Designing a small binder for a YdhG-like protein

How can a small helical protein settle on a surface that mixes oily and charged groups? This site, on a YdhG-like domain-containing protein from the Bacteroidota/Chlorobiota group, sets aromatic and aliphatic side chains among lysines and arginines. A binder has to cover the former without leaving the latter short of water or polar partners. All structures and outcomes here come from computer prediction, not measurement, and real binding may differ.

Target sequence: MDAVEAYILDLEEPQRSILEYLHQLLLSHPEVTCQIRYKIPFYSRKKWVCYTNPREGGIELAFIQGAELSNEQGLLQARGRKMVTGVVFQSVGDIPEAALLEVIQEALLLDEVAPYNGPKRKKRKR

Starting binder sequence: QEEFDRYEKMVFEYFLDFLDDIDEDAGLSEAEYLDFFKDFLQQYGISAEQAERIYKKWFGKLR

Backbone model:
Amino acid sequence: MDAVEAYILDLEEPQRSILEYLHQLLLSHPEVTCQIRYKIPFYSRKKWVCYTNPREGGIELAFIQGAELSNEQGLLQARGRKMVTGVVFQSVGDIPEAALLEVIQEALLLDEVAPYNGPKRKKRKR
Amino acid sequence: QEEFDRYEKMVFEYFLDFLDDIDEDAGLSEAEYLDFFKDFLQQYGISAEQAERIYKKWFGKLR
């Protein structure tokens, strides 16, 4: 049994249905893969993009570089985090698919073009 | 060198922010935290050896 499949099957409703929906939506994007890390699903393309976590009886979809996302849809909350923002869904019917797809697509663009950057030690780079 | 130290602290603080959200039930071993930090930094081309040095420098405050 696949570790991701095992994780999903171990959830109770409504969390199982929510994660199944999110999982299919995320994996519908080219090159996105999923792996269980630290007991939860992480979604990656070039880097880690987002993860899902049970929260308040639902599922949070959290974006690792969430503070860099525009949040024009108003879906994402930081919840006291400096970098991560996310949204908690309590049912499949609560998922605003069109708006969520915009967030996912922005996150995937950010994954491609905007790595974390800090000071460099390359003194002679020209 | 002070600039690199500020960068290391910033990266470690981002890790703590991330860790607090993930480790809701407080069940991860120190080895699991270290592996998590190494995985996080490898996304940005930082070697596992350097990640381990950064981790050891800053993590002692969490014990």

Every mutation is in the binder, and each design is built on and compared with the best so far, called the current lead.

The first design changes E to D at position 13, where the first helix forms a salt bridge with target K82. Does shortening this acid hurt binding?

Prediction: No, it helps, and this becomes the current lead. D13 has no steady partner, while binder Q43 gains a backbone hydrogen bond with target Y116. The benefit may be indirect, since the contacts at position 13 do not explain it.

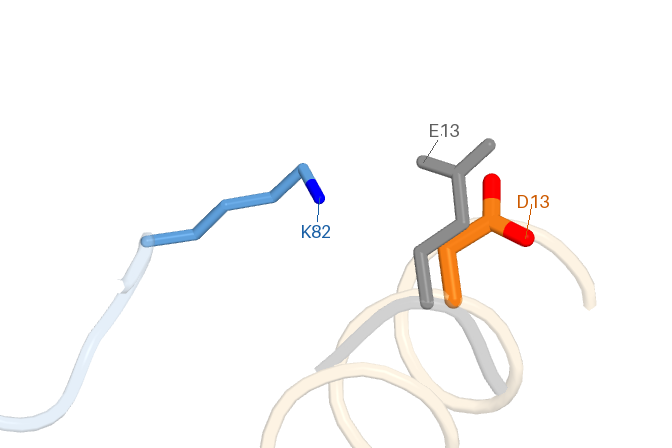
E to D at position 13 beside target K82, with the old side chain gray, the new one orange and target residues blue. In every panel, a dashed line is a polar contact in that particular model; some don't hold up in repeat predictions, and the text doesn't count them.

Binder F18 lies against target F42, W48, Y51, I64 and V84. Is binding preserved, improved or reduced following F to I at position 18?

Prediction: Preserved, approximately, so the current lead stays. The binder shifts, and I18 keeps target F42, Y51 and I64. This hydrophobic patch apparently does not require a ring.

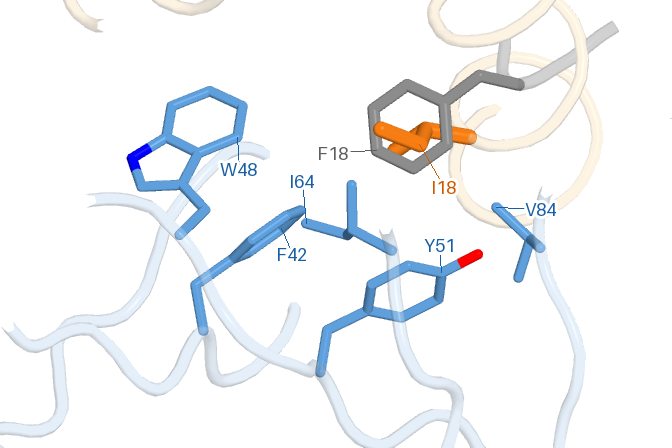
F to I at position 18, with target F42, W48, Y51, I64 and V84.

Besides F18 on that patch, binder I22 touches target I40, F42 and Y51, and binder F40 touches target W48. Would F to Y at position 18, I to V at 22 and F to K at 40 compromise the binder's hold?

Prediction: Yes, severely. No reliable bound arrangement emerges. Adding a hydroxyl and a charge at oily contacts while trimming another may be too much, though no single mutation can be blamed.

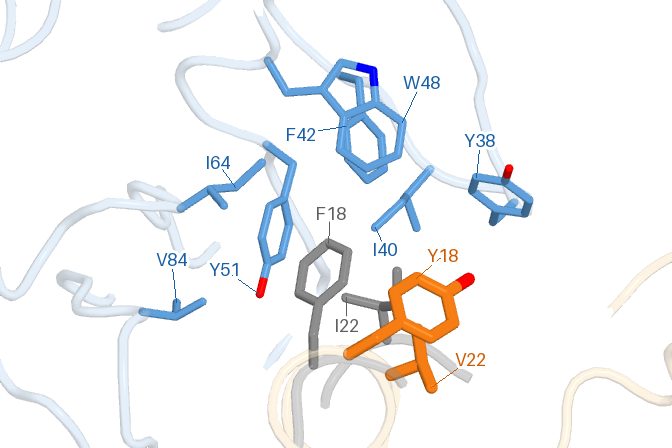
F to Y at position 18 and I to V at 22, overlaid on the earlier pose, with target I40, F42, Y51 and I64.

Binder M10 rests on target P119, and binder F36 on target Y38. Do M to K at position 10 and F to M at 36 hurt binding?

Prediction: Yes, they hurt. M36 still touches target Y38, but K10 moves to target Y116, and binder Q43 loses its hydrogen bond there. That rearrangement may be the cost.

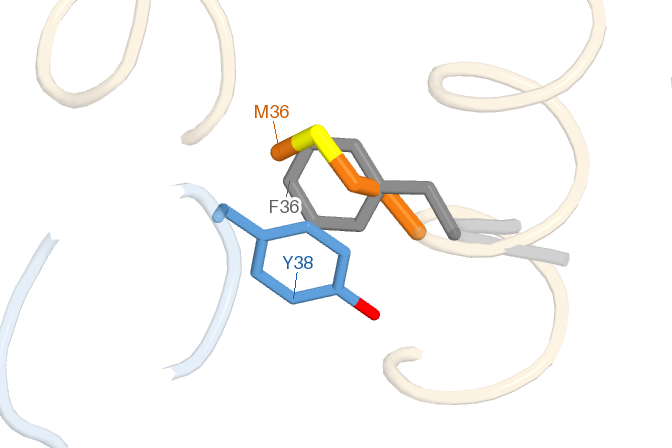
F to M at position 36, with target Y38.

In the second helix, binder F40 meets target W48, and binder Y44 lies along target Y116, N117 and G118. How does binding fare after F to L at position 40 and Y to F at 44?

Prediction: It is reduced. The binder shifts, with L40 still on target W48 and F44 keeping only target Y116. Poorer coverage of that loop is a possible cause.

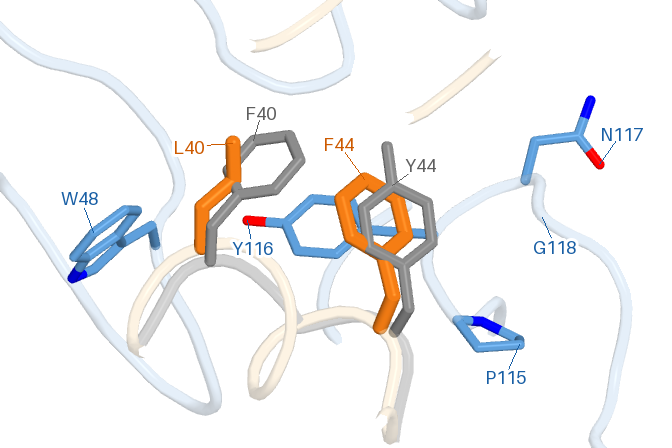
F to L at position 40 and Y to F at 44, with target W48, Y116, N117 and G118.

Binder D17 touches target K82 and hydrogen-bonds to its backbone. Would D to S at position 17 loosen the hold?

Prediction: Yes, probably. S17 only grazes target K82, and the hydrogen bond disappears. A carboxylate is a good acceptor for backbone NH groups, and serine is probably too short to replace it.

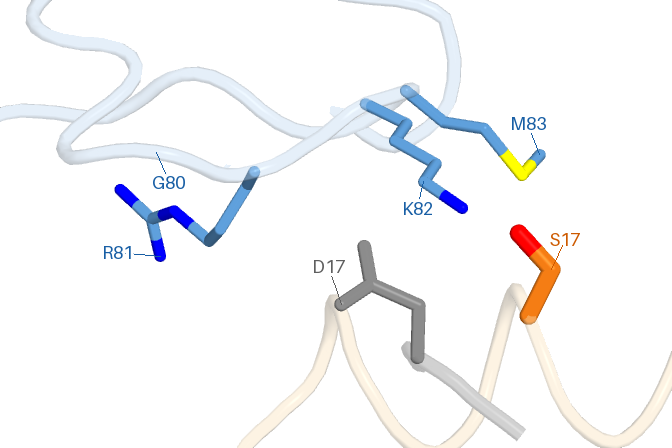
D to S at position 17, with target R81, K82 and M83.

Binder Y14 touches target K82, M83 and P119, binder F18 covers the hydrophobic patch, and binder D25 has no lasting partner. Do Y to M at position 14, F to I at 18 and D to K at 25 hurt binding?

Prediction: No, they help greatly, giving a new current lead. The binder repositions: M14 meets target I64, Q65 and M83, I18 sits on target F42, Y51 and I64, and K25 hydrogen-bonds to target N53. Since I18 alone changed little, the gain plausibly involves the flexible methionine, the long lysine or the combination.

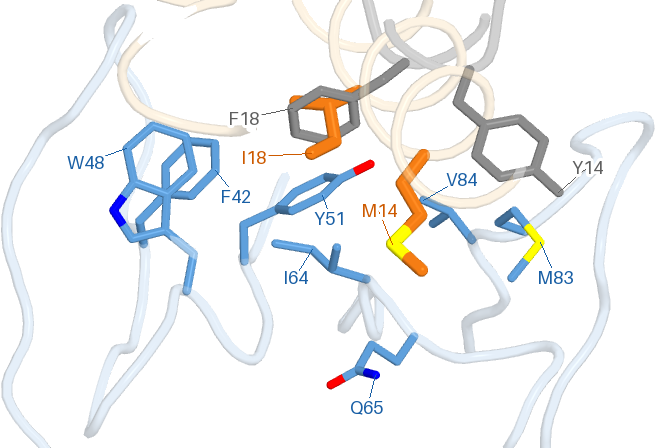
Y to M at position 14 and F to I at 18, with target F42, Y51, I64, Q65 and M83.

With I18 on that patch, binder F36 now touches target Y38 and W48, and binder Y44 touches target K47 and Q65. Is binding preserved, improved or reduced following I to V at position 18, F to M at 36 and Y to F at 44?

Prediction: Reduced. V18 and F44 keep the same partners, while M36 loses target W48. Smaller side chains may fit less snugly, but the contacts single out no cause.

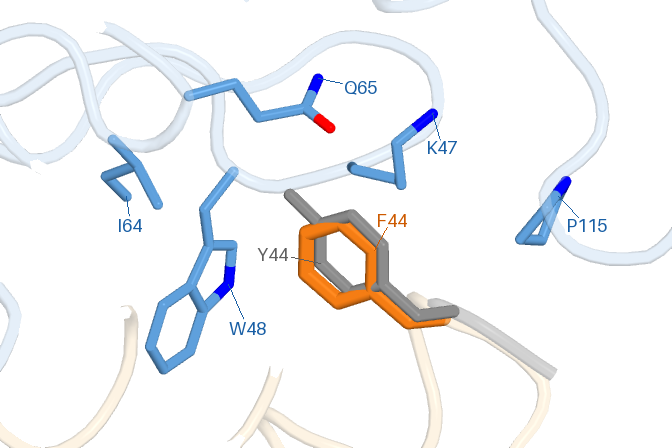
Y to F at position 44, with target K47 and Q65.

Binder D21 forms salt bridges with target R55 and R81 and hydrogen-bonds to target Y51. Binder I22 touches target Y38 and I40, and binder L28 also touches that tyrosine. Would D to M at position 21, I to T at 22 and L to V at 28 compromise the hold?

Prediction: Yes, badly. M21 rests on target I40, Y51 and N53 without the polar bonds, T22 has no steady contact, and V28 just brushes target K39. Losing both charge pairing and oily packing probably explains the drop.

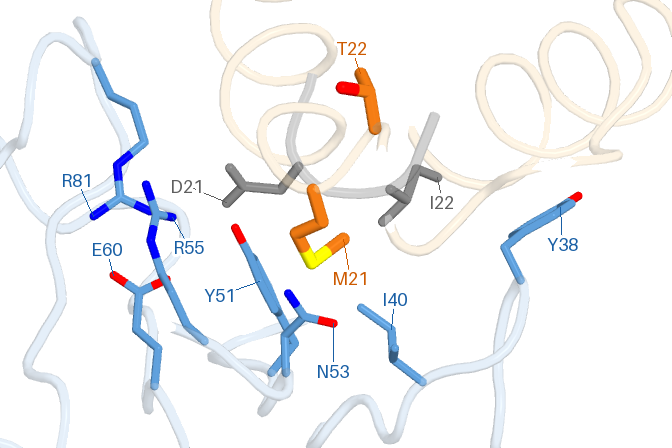
D to M at position 21 and I to T at 22, with target Y38, I40, Y51, R55 and R81.

Binder D17 now hydrogen-bonds to the backbone of target K82, M83 and V84, and binder A26 sits against target Y38. Do D to Q at position 17 and A to S at 26 hurt binding?

Prediction: Yes, by a wide margin. Q17 keeps the bonds to target M83 and V84 but loses K82, and S26 moves to target K39. A longer, neutral side chain may suit this positively charged loop less well, though the serine could share the blame.

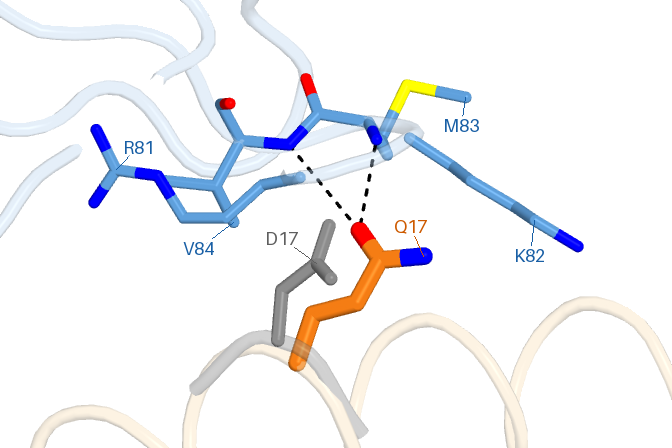
D to Q at position 17, with target R81, K82, M83 and V84.

Binder E2 has no steady target contact, while binder I22 lies on target Y38 and I40. What happens to binding with E to K at position 2 and I to K at 22?

Prediction: It is greatly reduced. K2 stays free, and K22 touches the same residues as the isoleucine, but binder K25 loses its bond to target N53. A charge on this oily surface is the likelier problem.

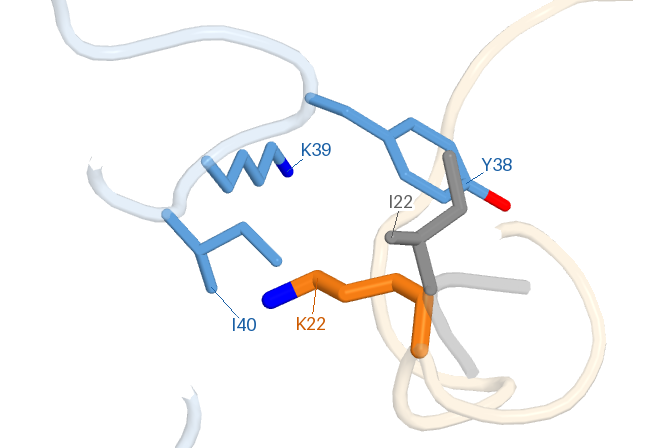
I to K at position 22, with target Y38, K39 and I40.

Binder L28, in the loop between the helices, leans on target Y38. Would L to S at position 28 weaken the hold?

Prediction: Yes, probably. S28 hardly reaches the ring, and binder A26 loses contact with it too. A small polar side chain seems unable to replace leucine's hydrophobic cover.

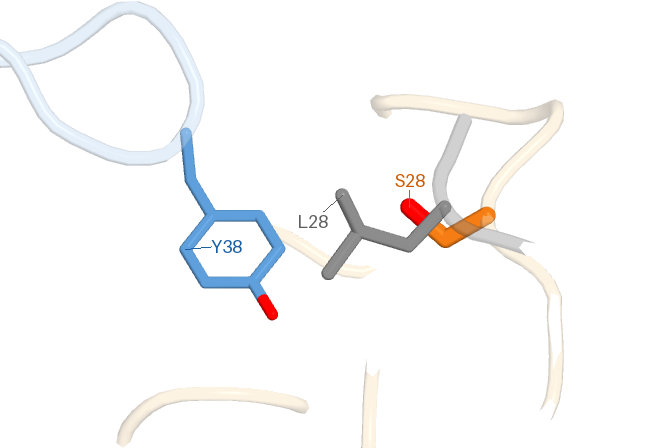
L to S at position 28, with target Y38.

Binder V11 makes no lasting target contact, and binder F40 touches target W48 and I64. Do V to L at position 11 and F to H at 40 hurt binding?

Prediction: No, they help, and this design becomes the current lead. L11 still has no steady partner, and H40 keeps only target W48. The contacts do not explain the gain, although leucine generally favors a helix more than valine does.

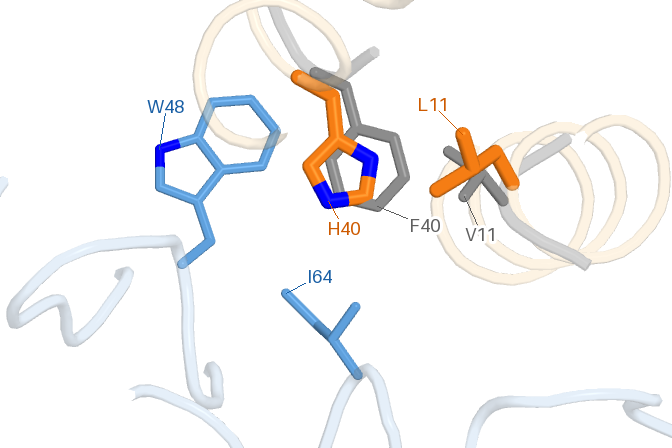
V to L at position 11 and F to H at 40, with target W48 and I64.

Binder D17 engages the backbone of target K82 to V84, and binder I18 touches target F42, Y51 and I64. Is binding preserved, improved or reduced following D to Y at position 17 and I to Y at 18?

Prediction: Sharply reduced. Y17 touches target K82 and M83 without the hydrogen bonds, and Y18 leaves target F42 and Y51 for W48 and M83, retaining I64. Together, the bulky rings seem to displace both anchors.

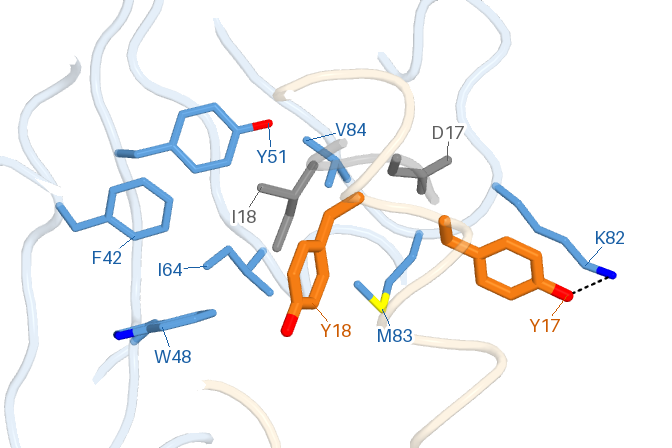
D to Y at position 17 and I to Y at 18, with target F42, W48, Y51, I64, K82 and M83.

Binder A26 touches target Y38, and binder Y44 touches target K47. Would A to F at position 26 and Y to L at 44 compromise the hold?

Prediction: Yes, heavily. F26 lands on target K39 and I40, and L44 touches target K47 and Y116. Binder L28 loses target Y38, and binder D21 its backbone bond to target N53, suggesting that the larger ring may crowd this end of the helix.

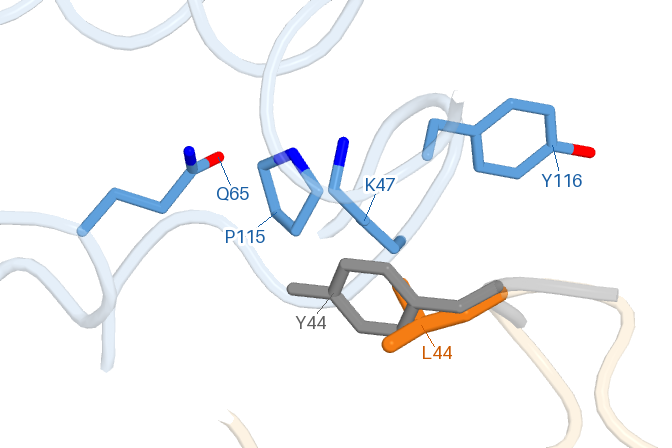
Y to L at position 44, with target K47 and Y116.

Binder F36 lies on target Y38 and W48, which binder D39 only skims. Do F to M at position 36 and D to E at 39 hurt binding?

Prediction: No, they help, and the design becomes the current lead. M36 keeps target Y38, while E39 forms a salt bridge with target R37, hydrogen-bonds to target Y38 and rests on target W48. Glutamate's extra reach is a plausible reason, though it is not tested alone.

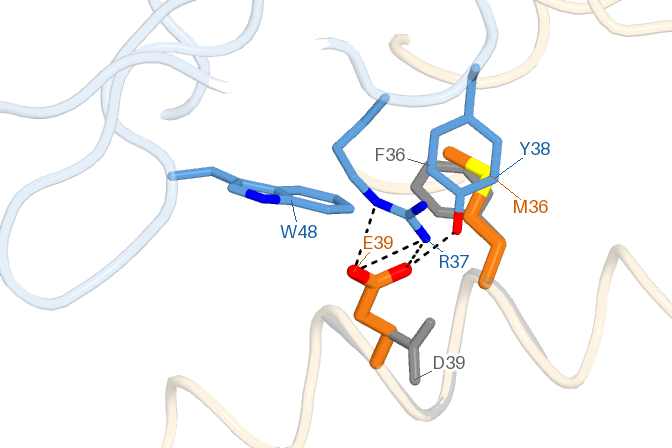
F to M at position 36 and D to E at 39, with target R37, Y38 and W48.

This last design is the best overall, predicted to bind far better than the start and with a confidently modelled interface. It carries the binder substitutions L11, D13, M14, I18, K25, M36, H40 and E39.

Final binder sequence: QEEFDRYEKMLFDMFLDILDDIDEKAGLSEAEYLDMFKEHLQQYGISAEQAERIYKKWFGKLR

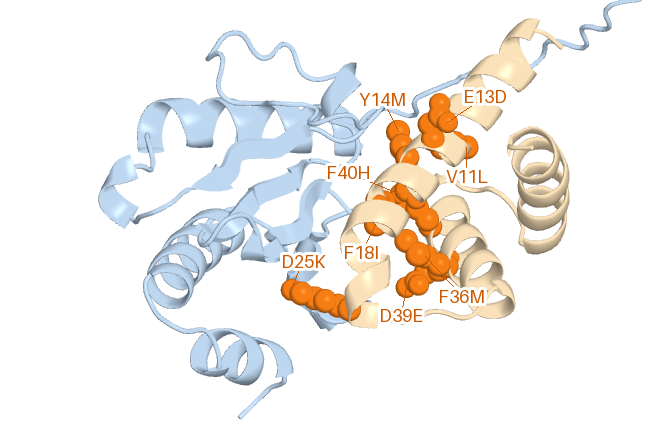
The final complex, with the target pale blue, the binder pale orange and side chains that differ from the start as orange spheres.

What, then, does this target want? The predictions favor a hydrophobic core flanked by well-placed acids. Binder M14, I18 and I22 cover target I40, F42, Y51, I64 and M83, while a small A26 and an oily L28 sit against target Y38. Binder D17 engages the backbone of target K82 to V84, and binder D21 pairs with target R55 and R81. Favored designs also have binder K25 reaching target N53, binder E39 reaching target R37, a ring at position 40 on target W48, and tyrosine at position 44.

The predictions disfavor replacing the aspartate at binder position 17 or shrinking the leucine at 28. With less certainty, because these mutations come in groups, they also argue against tyrosine at 18, smaller or charged residues at 22, loss of the acid at 21, and serine or phenylalanine at 26.